The site on the proteinase propeptide from Moniliophthora roreri poses a mixed chemical problem. A helix exposes proline, valine and leucine side chains, with acidic and polar groups close by, so a binder faces both greasy surface and groups that are costly to strip of water. The binder here is a 120-residue nanobody.

Target sequence: MSDSYIVTFREGVDITPYIEEVNNNGGQVTHIFTTVLNGFSAIIPSGFVPVLQELGADDGILIEEDGIVTIT

Starting nanobody: QVQLVESGGGLVQPGGSLRLSCAASGFTFSNSLMSWVRQAPGEGFEWVSSIAKDGDIYDGDSAKGRFTTSRDDAKNTLYLQMSNLQPEDTGVYYCATVIRRSGSPKTLSWGQGTQVTVSS

Predicted starting complex, target first:
Amino acid sequence: MSDSYIVTFREGVDITPYIEEVNNNGGQVTHIFTTVLNGFSAIIPSGFVPVLQELGADDGILIEEDGIVTIT
Amino acid sequence: QVQLVESGGGLVQPGGSLRLSCAASGFTFSNSLMSWVRQAPGEGFEWVSSIAKDGDIYDGDSAKGRFTTSRDDAKNTLYLQMSNLQPEDTGVYYCATVIRRSGSPKTLSWGQGTQVTVSS
Repeated sequence: MSDSYIVTFREGVDITPYIEEVNNNGGQVTHIFTTVLNGFSAIIPSGFVPVLQELGADDGILIEEDGIVTIT
Repeated sequence: QVQLVESGGGLVQPGGSLRLSCAASGFTFSNSLMSWVRQAPGEGFEWVSSIAKDGDIYDGDSAKGRFTTSRDDAKNTLYLQMSNLQPEDTGVYYCATVIRRSGSPKTLSWGQGTQVTVSS
């Protein structure tokens, strides 16, 4: 299953390699943030989400589902 | 040196079953997230499933309800049990894991793949 995610990194991290990994592994980057967040939004296969987490662990990666309002 | 060797592929009829294996060496398998990925002819890669070191499974769309991913840490082996196979499941199946090479960012490491062909 592929869902939309917000993927962010520590300030100053070059995010281009992560965009390439998402696009090359069955995902689709939908928006690259330029002003407030260092990151992007993307459609990502759920089997790849934990792989992306491992790839970005040293760069402060945070992966959250996009557009979900969680009440508790 | 990291090595991943897939096996168990073959030709099956629609509705059939196969069990794929991935023999792993050169890294601490029990501490690694392991994945199955497939590529159909002329297509990009499709993530079939991932299994974390604690056994948690993250299935892709194609895997749900038909494929079961498991691991045997004592044998350093990843498994994919496939059932109710259809022609659209035809492709090369790879196992993959994330590896940090000296002096480089973490990257994916892949096996050579095993061919699965579903045809009547």

All structures and binding outcomes below are computed, not measured. Residues are numbered sequentially along each chain, not by an antibody scheme.

In the starting model, the nanobody's framework W47 lies against target N25, G47, F48 and V51 and hydrogen-bonds to N25. Binder L33, Y58, V98 and L108 cover target P50, V51, E54 and L55 between them. Each round makes substitutions in the template, meaning the best nanobody so far.

## Round 1

Carrying S35->Q + Y58->S, the nanobody is predicted to bind worse than the template. S35 in CDR1 only grazes target V51, while Y58 in CDR2 rests on target P50. The variant has no reliable pose, so crowding by glutamine and loss of the aromatic ring both remain possible causes.

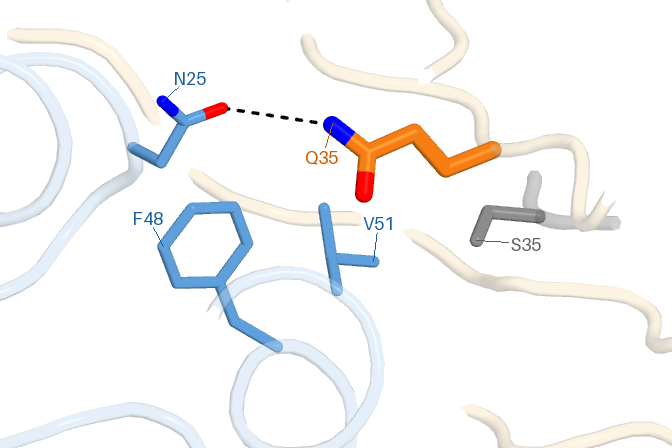
S35->Q beside target N25, F48 and V51, with the old side chain gray, the new one orange and target residues blue. The close-ups each come from a single predicted structure, whose polar contacts are dashed; the text counts only contacts that most of the models share.

## Round 2

V98->R + K106->N gives a weaker predicted binder. In the template's CDR3, V98 sits against target E54 and L55, and K106 touches L55 and hydrogen-bonds to the E54 backbone. The variant cannot be placed with confidence. Arginine may fit poorly in valine's space, or asparagine may lack lysine's reach.

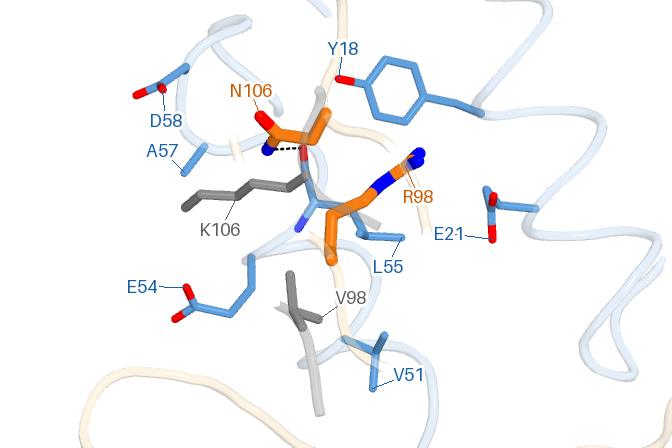
V98->R + K106->N among target residues including E54, L55 and D58.

## Round 3

The computed change in binding for S35->M is a decrease. Serine's faint contact with target V51 gives way to an uncertain pose. Although methionine suits valine chemically, this lone substitution suggests there is little room for a long side chain.

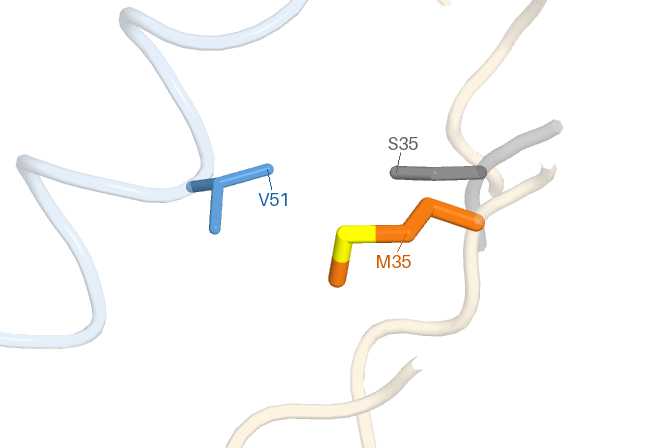
S35->M next to target V51.

## Round 4

D59->N + L108->T is roughly binding-neutral in the prediction. Binder position 59 loses its backbone hydrogen bond to target S46. L108 had rested on target V51, whereas threonine only brushes V51 and L55. The contacts do not explain why these losses cost so little, and the template stays.

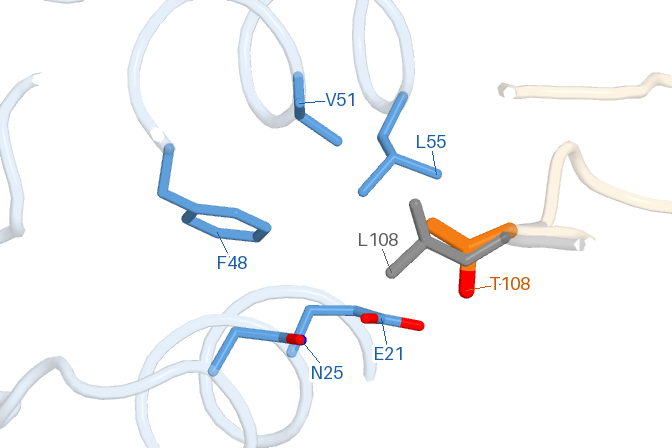
L108->T with target E21, N25, F48, V51 and L55.

## Round 5

With S50->L, modelled binding is worse than the template's. Binder S50 in CDR2 hydrogen-bonds to the backbone of target G47, and the variant finds no dependable pose. Leucine has no hydroxyl for that bond and probably obstructs the close approach that a glycine allows.

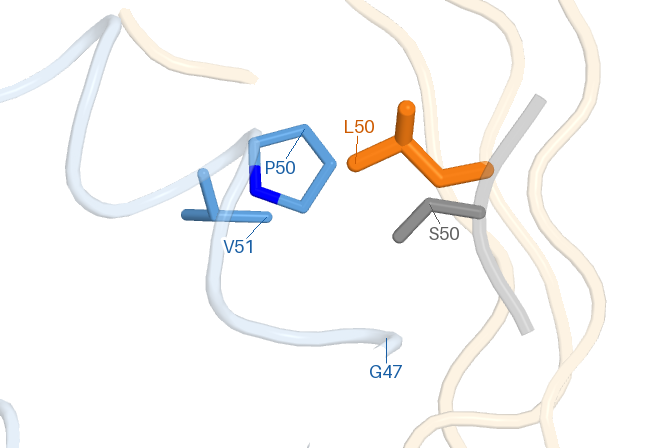
S50->L near target G47, P50 and V51.

## Round 6

As a variant of the template, L33->F + V98->W is expected to be a weaker binder. L33 in CDR1 covers target P50 and V51, and V98 covers target E54 and L55. Two aromatic rings may be too bulky against this helix, though no trustworthy pose shows which matters.

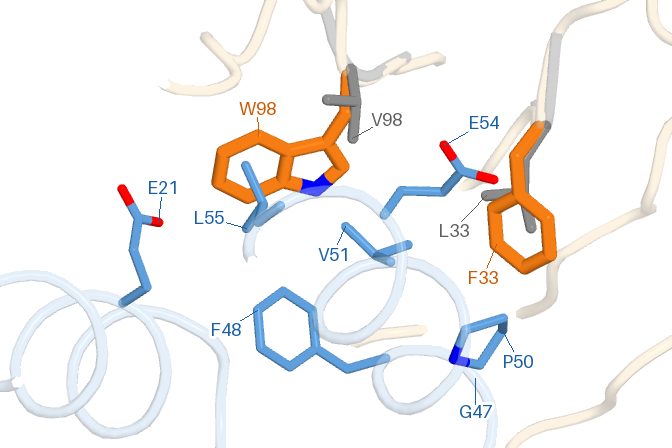
L33->F + V98->W, laid onto the earlier design's pose, with target residues including P50, V51, E54 and L55.

## Round 7

For R100->K + K106->R, predicted binding increases. Lysine at binder position 100 keeps the salt bridge to target D58. R106 replaces a backbone hydrogen bond with salt bridges to target E54 and D58, and lies along L55, A57 and D58. Binder L33 also gains contact with target E54.

Arginine's broad guanidinium group can span two carboxylates, a plausible source of the gain, although neither substitution is tested alone. Both enter the template.

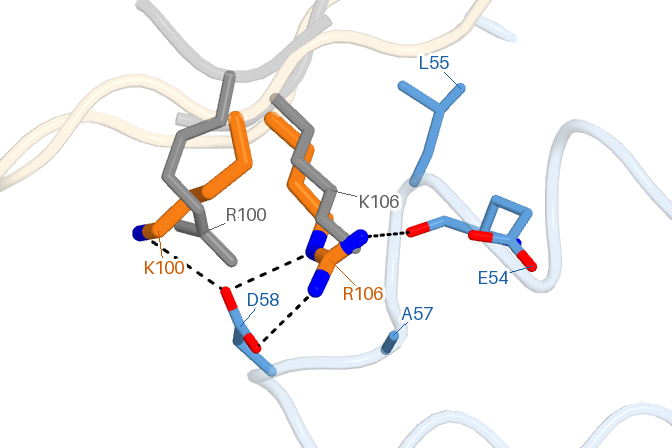
R100->K + K106->R with target E54, L55, A57 and D58.

## Round 8

L33->A + K100->R is a predicted loss for binding. Alanine retains contact with target E54 but gives up P50 and V51. Arginine at 100 scarcely reaches target D58, where lysine made a salt bridge, and binder R106 stops packing against that aspartate. Either the nonpolar or the charged losses could be responsible.

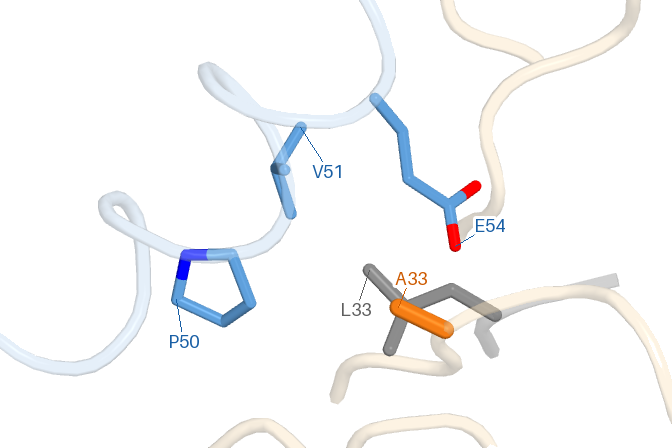
L33->A facing target P50, V51 and E54.

## Round 9

Carrying L108->I, the nanobody is predicted to bind better. In the current template, L108 only skims target E21, N25, V51 and L55, whereas isoleucine settles against V51 and L55. The two side chains are isomers, so the benefit likely comes from shape, with branching nearer the backbone fitting this patch more closely. I108 is carried forward.

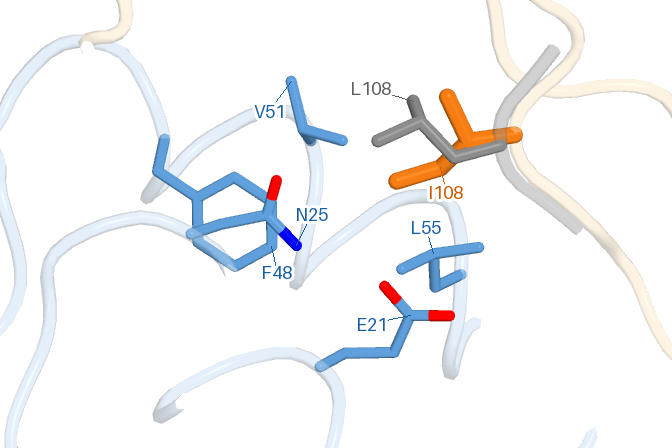
L108->I with target E21, N25, F48, V51 and L55.

## Round 10

R106->L + T107->L makes a far weaker binder in the calculation, with no well-defined pose. Leucine cannot reproduce the salt bridges from R106 to target E54 and D58, while T107 had only marginal contact with target L55. Lost charge pairing is the likelier cause, but the two effects are not separated.

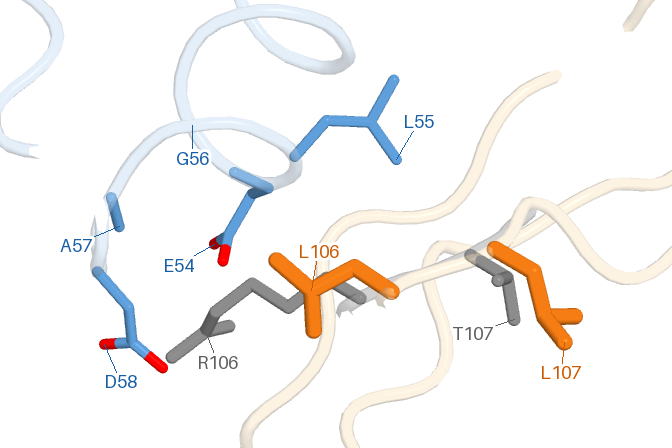
R106->L + T107->L along the target stretch from E54 to D58.

## Round 11

The modelled effect of R106->H on binding is a decrease. Histidine touches target L55 and D58 and hydrogen-bonds to D58, but both of arginine's salt bridges disappear, as does the one from binder K100 to D58. Being shorter and mostly uncharged, histidine appears a poor match for this acidic pair.

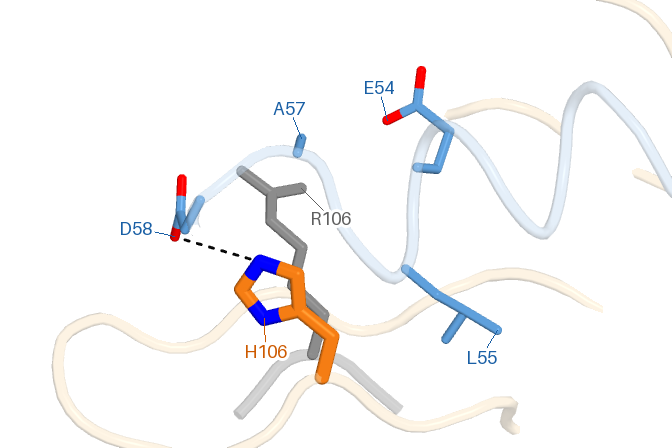
R106->H with target E54, L55, A57 and D58.

## Round 12

V98->R + I108->R is a large loss for predicted binding. Both original side chains lean on target L55. In the variant the pose shifts: R98 meets target P17, Y18 and E21, while R108 pairs with E21 and touches N24. Binder W47 and S50 lose their hydrogen bonds to target N25 and G47, and binder L33 leaves target P50.

Long charged side chains seem to push the nanobody out of register with the nonpolar patch, and a new salt bridge does not compensate.

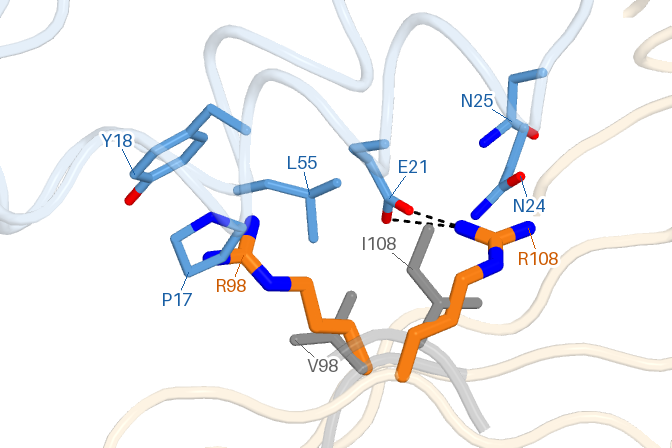
V98->R + I108->R, with the old binder laid onto the new pose, near target P17, Y18, E21, N24 and L55.

## Round 13

With S35->D, the nanobody is expected to bind far worse, and its placement is unresolved. Serine's light touch on target V51 suggests that aspartate would put a charge beside nonpolar surface. Glutamine, methionine and aspartate all do worse here, consistent with a cramped position where burying charge adds a further cost.

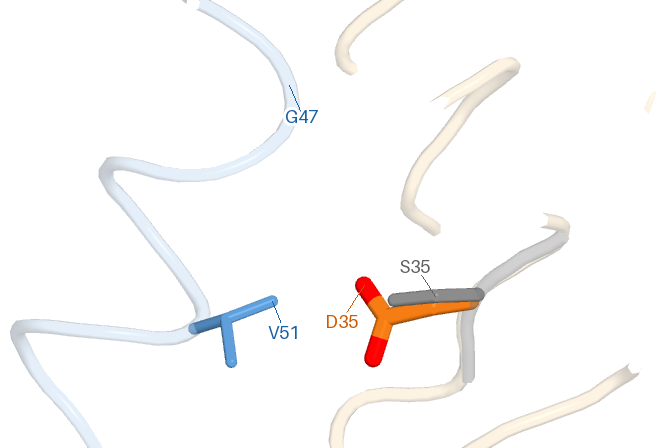
S35->D near target G47 and V51.

## Round 14

L33->A + I99->T is computed to be about as effective a binder as the template, which is retained. Position 33 exchanges its packing on target P50, V51 and E54 for a backbone hydrogen bond to E54. Neither residue at 99 holds a steady target contact. Binder R106 loses its bridge to E54, while V98 picks up target V51, perhaps covering for the missing leucine.

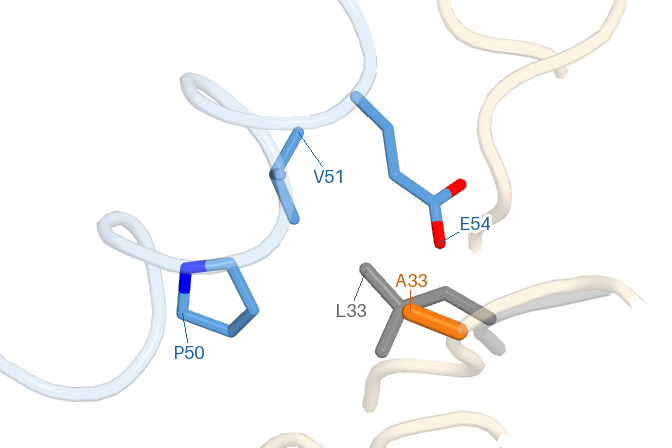
L33->A with target P50, V51 and E54.

## Round 15

For Y58->S + R106->K, predicted binding falls. Serine still contacts target P50, though it offers less surface than tyrosine. Lysine keeps a salt bridge to target E54 and contact with L55, and adds a hydrogen bond to the E54 backbone, but loses A57 and D58. Positive charge alone may not replace arginine, although the missing ring could also contribute.

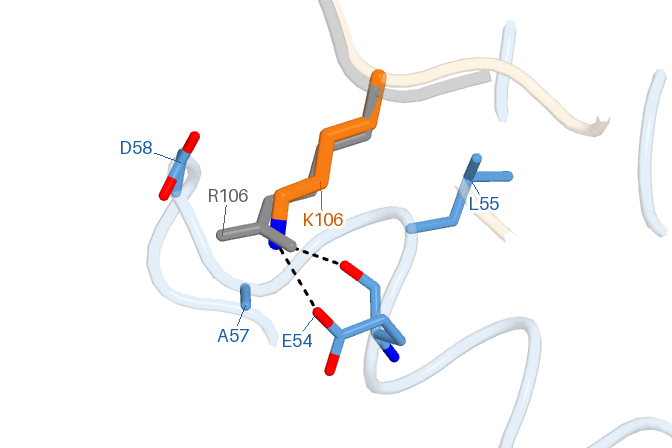
R106->K with target E54, L55, A57 and D58.

## Round 16

L33->F + R106->I is a loss for modelled binding. Phenylalanine touches the same target residues as leucine, while isoleucine trades both salt bridges for a position against target Y18 and L55. Binder K100 switches from target D58 to E54, S50 loses its bond to target G47, and I108 leaves target V51. A new hydrogen bond from binder D61 to target S46 apparently cannot offset these changes.

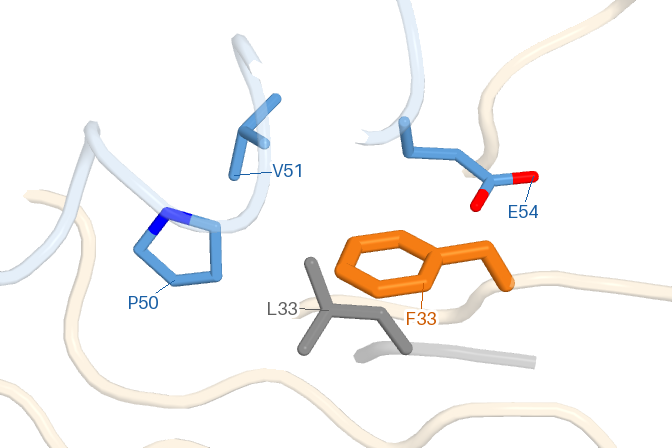
L33->F with target P50, V51 and E54.

## Round 17

Carrying L33->V + A52->K, the nanobody is predicted to bind better than the template. Valine keeps target P50 and E54 but releases V51, which binder V98 now covers. A52 in CDR2 had no lasting contact, whereas lysine lies against target P50, presumably through its hydrocarbon stem, and forms no salt bridge. The pair may share out coverage of the helix more effectively, and both substitutions are kept.

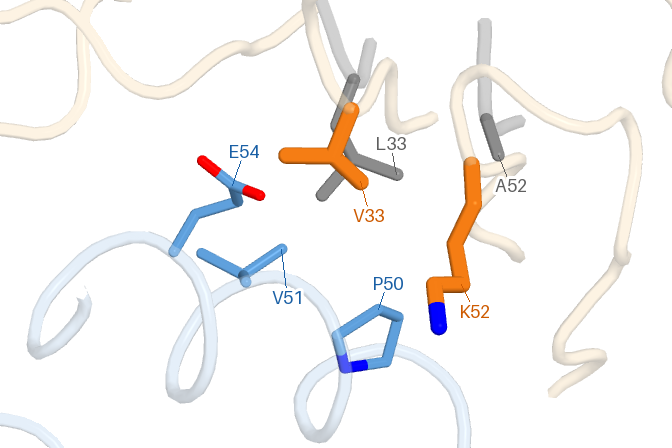
L33->V + A52->K with target P50, V51 and E54.

## The resulting design

The best design overall is the round 17 nanobody: QVQLVESGGGLVQPGGSLRLSCAASGFTFSNSVMSWVRQAPGEGFEWVSSIKKDGDIYDGDSAKGRFTTSRDDAKNTLYLQMSNLQPEDTGVYYCATVIKRSGSPRTISWGQGTQVTVSS

It carries L33->V + A52->K + R100->K + K106->R + L108->I. Its predicted binding is far better than the starting design's, with moderate confidence in the modelled interface.

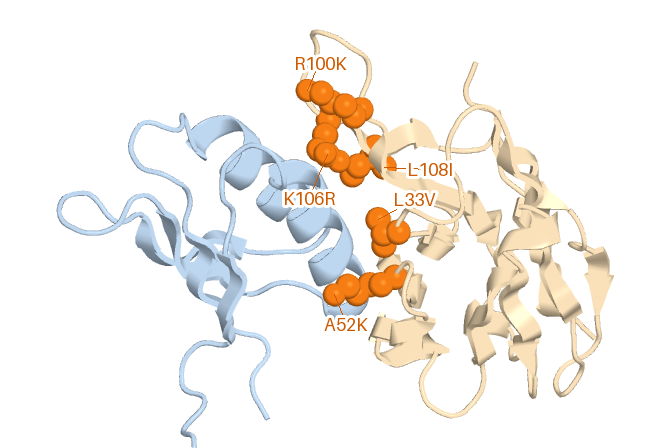
The whole final complex, with the target pale blue, the binder pale orange and side chains that differ from the start as orange spheres.

## What the target wants

The predictions favor compact aliphatic side chains on the target helix: binder V33, V98 and I108 together cover target P50, V51, E54 and L55, with binder K52 and Y58 also against P50. The aromatic W47, never varied, covers the surface around target N25 and F48. Serine is preferred at binder position 35, near target V51, and at position 50, where it bonds to the target G47 backbone.

At the acidic edge, the predictions favor arginine at binder position 106, bridging target E54 and D58, supported by lysine at 100. They disfavor replacing that arginine, enlarging either serine, and especially placing an acid at 35. Combinations that put aromatics at 33 or 98, or arginine at 98 or 108, also fare poorly. The favored binder keeps a close, uncharged fit over target V51 and directs positive charge at target E54 and D58.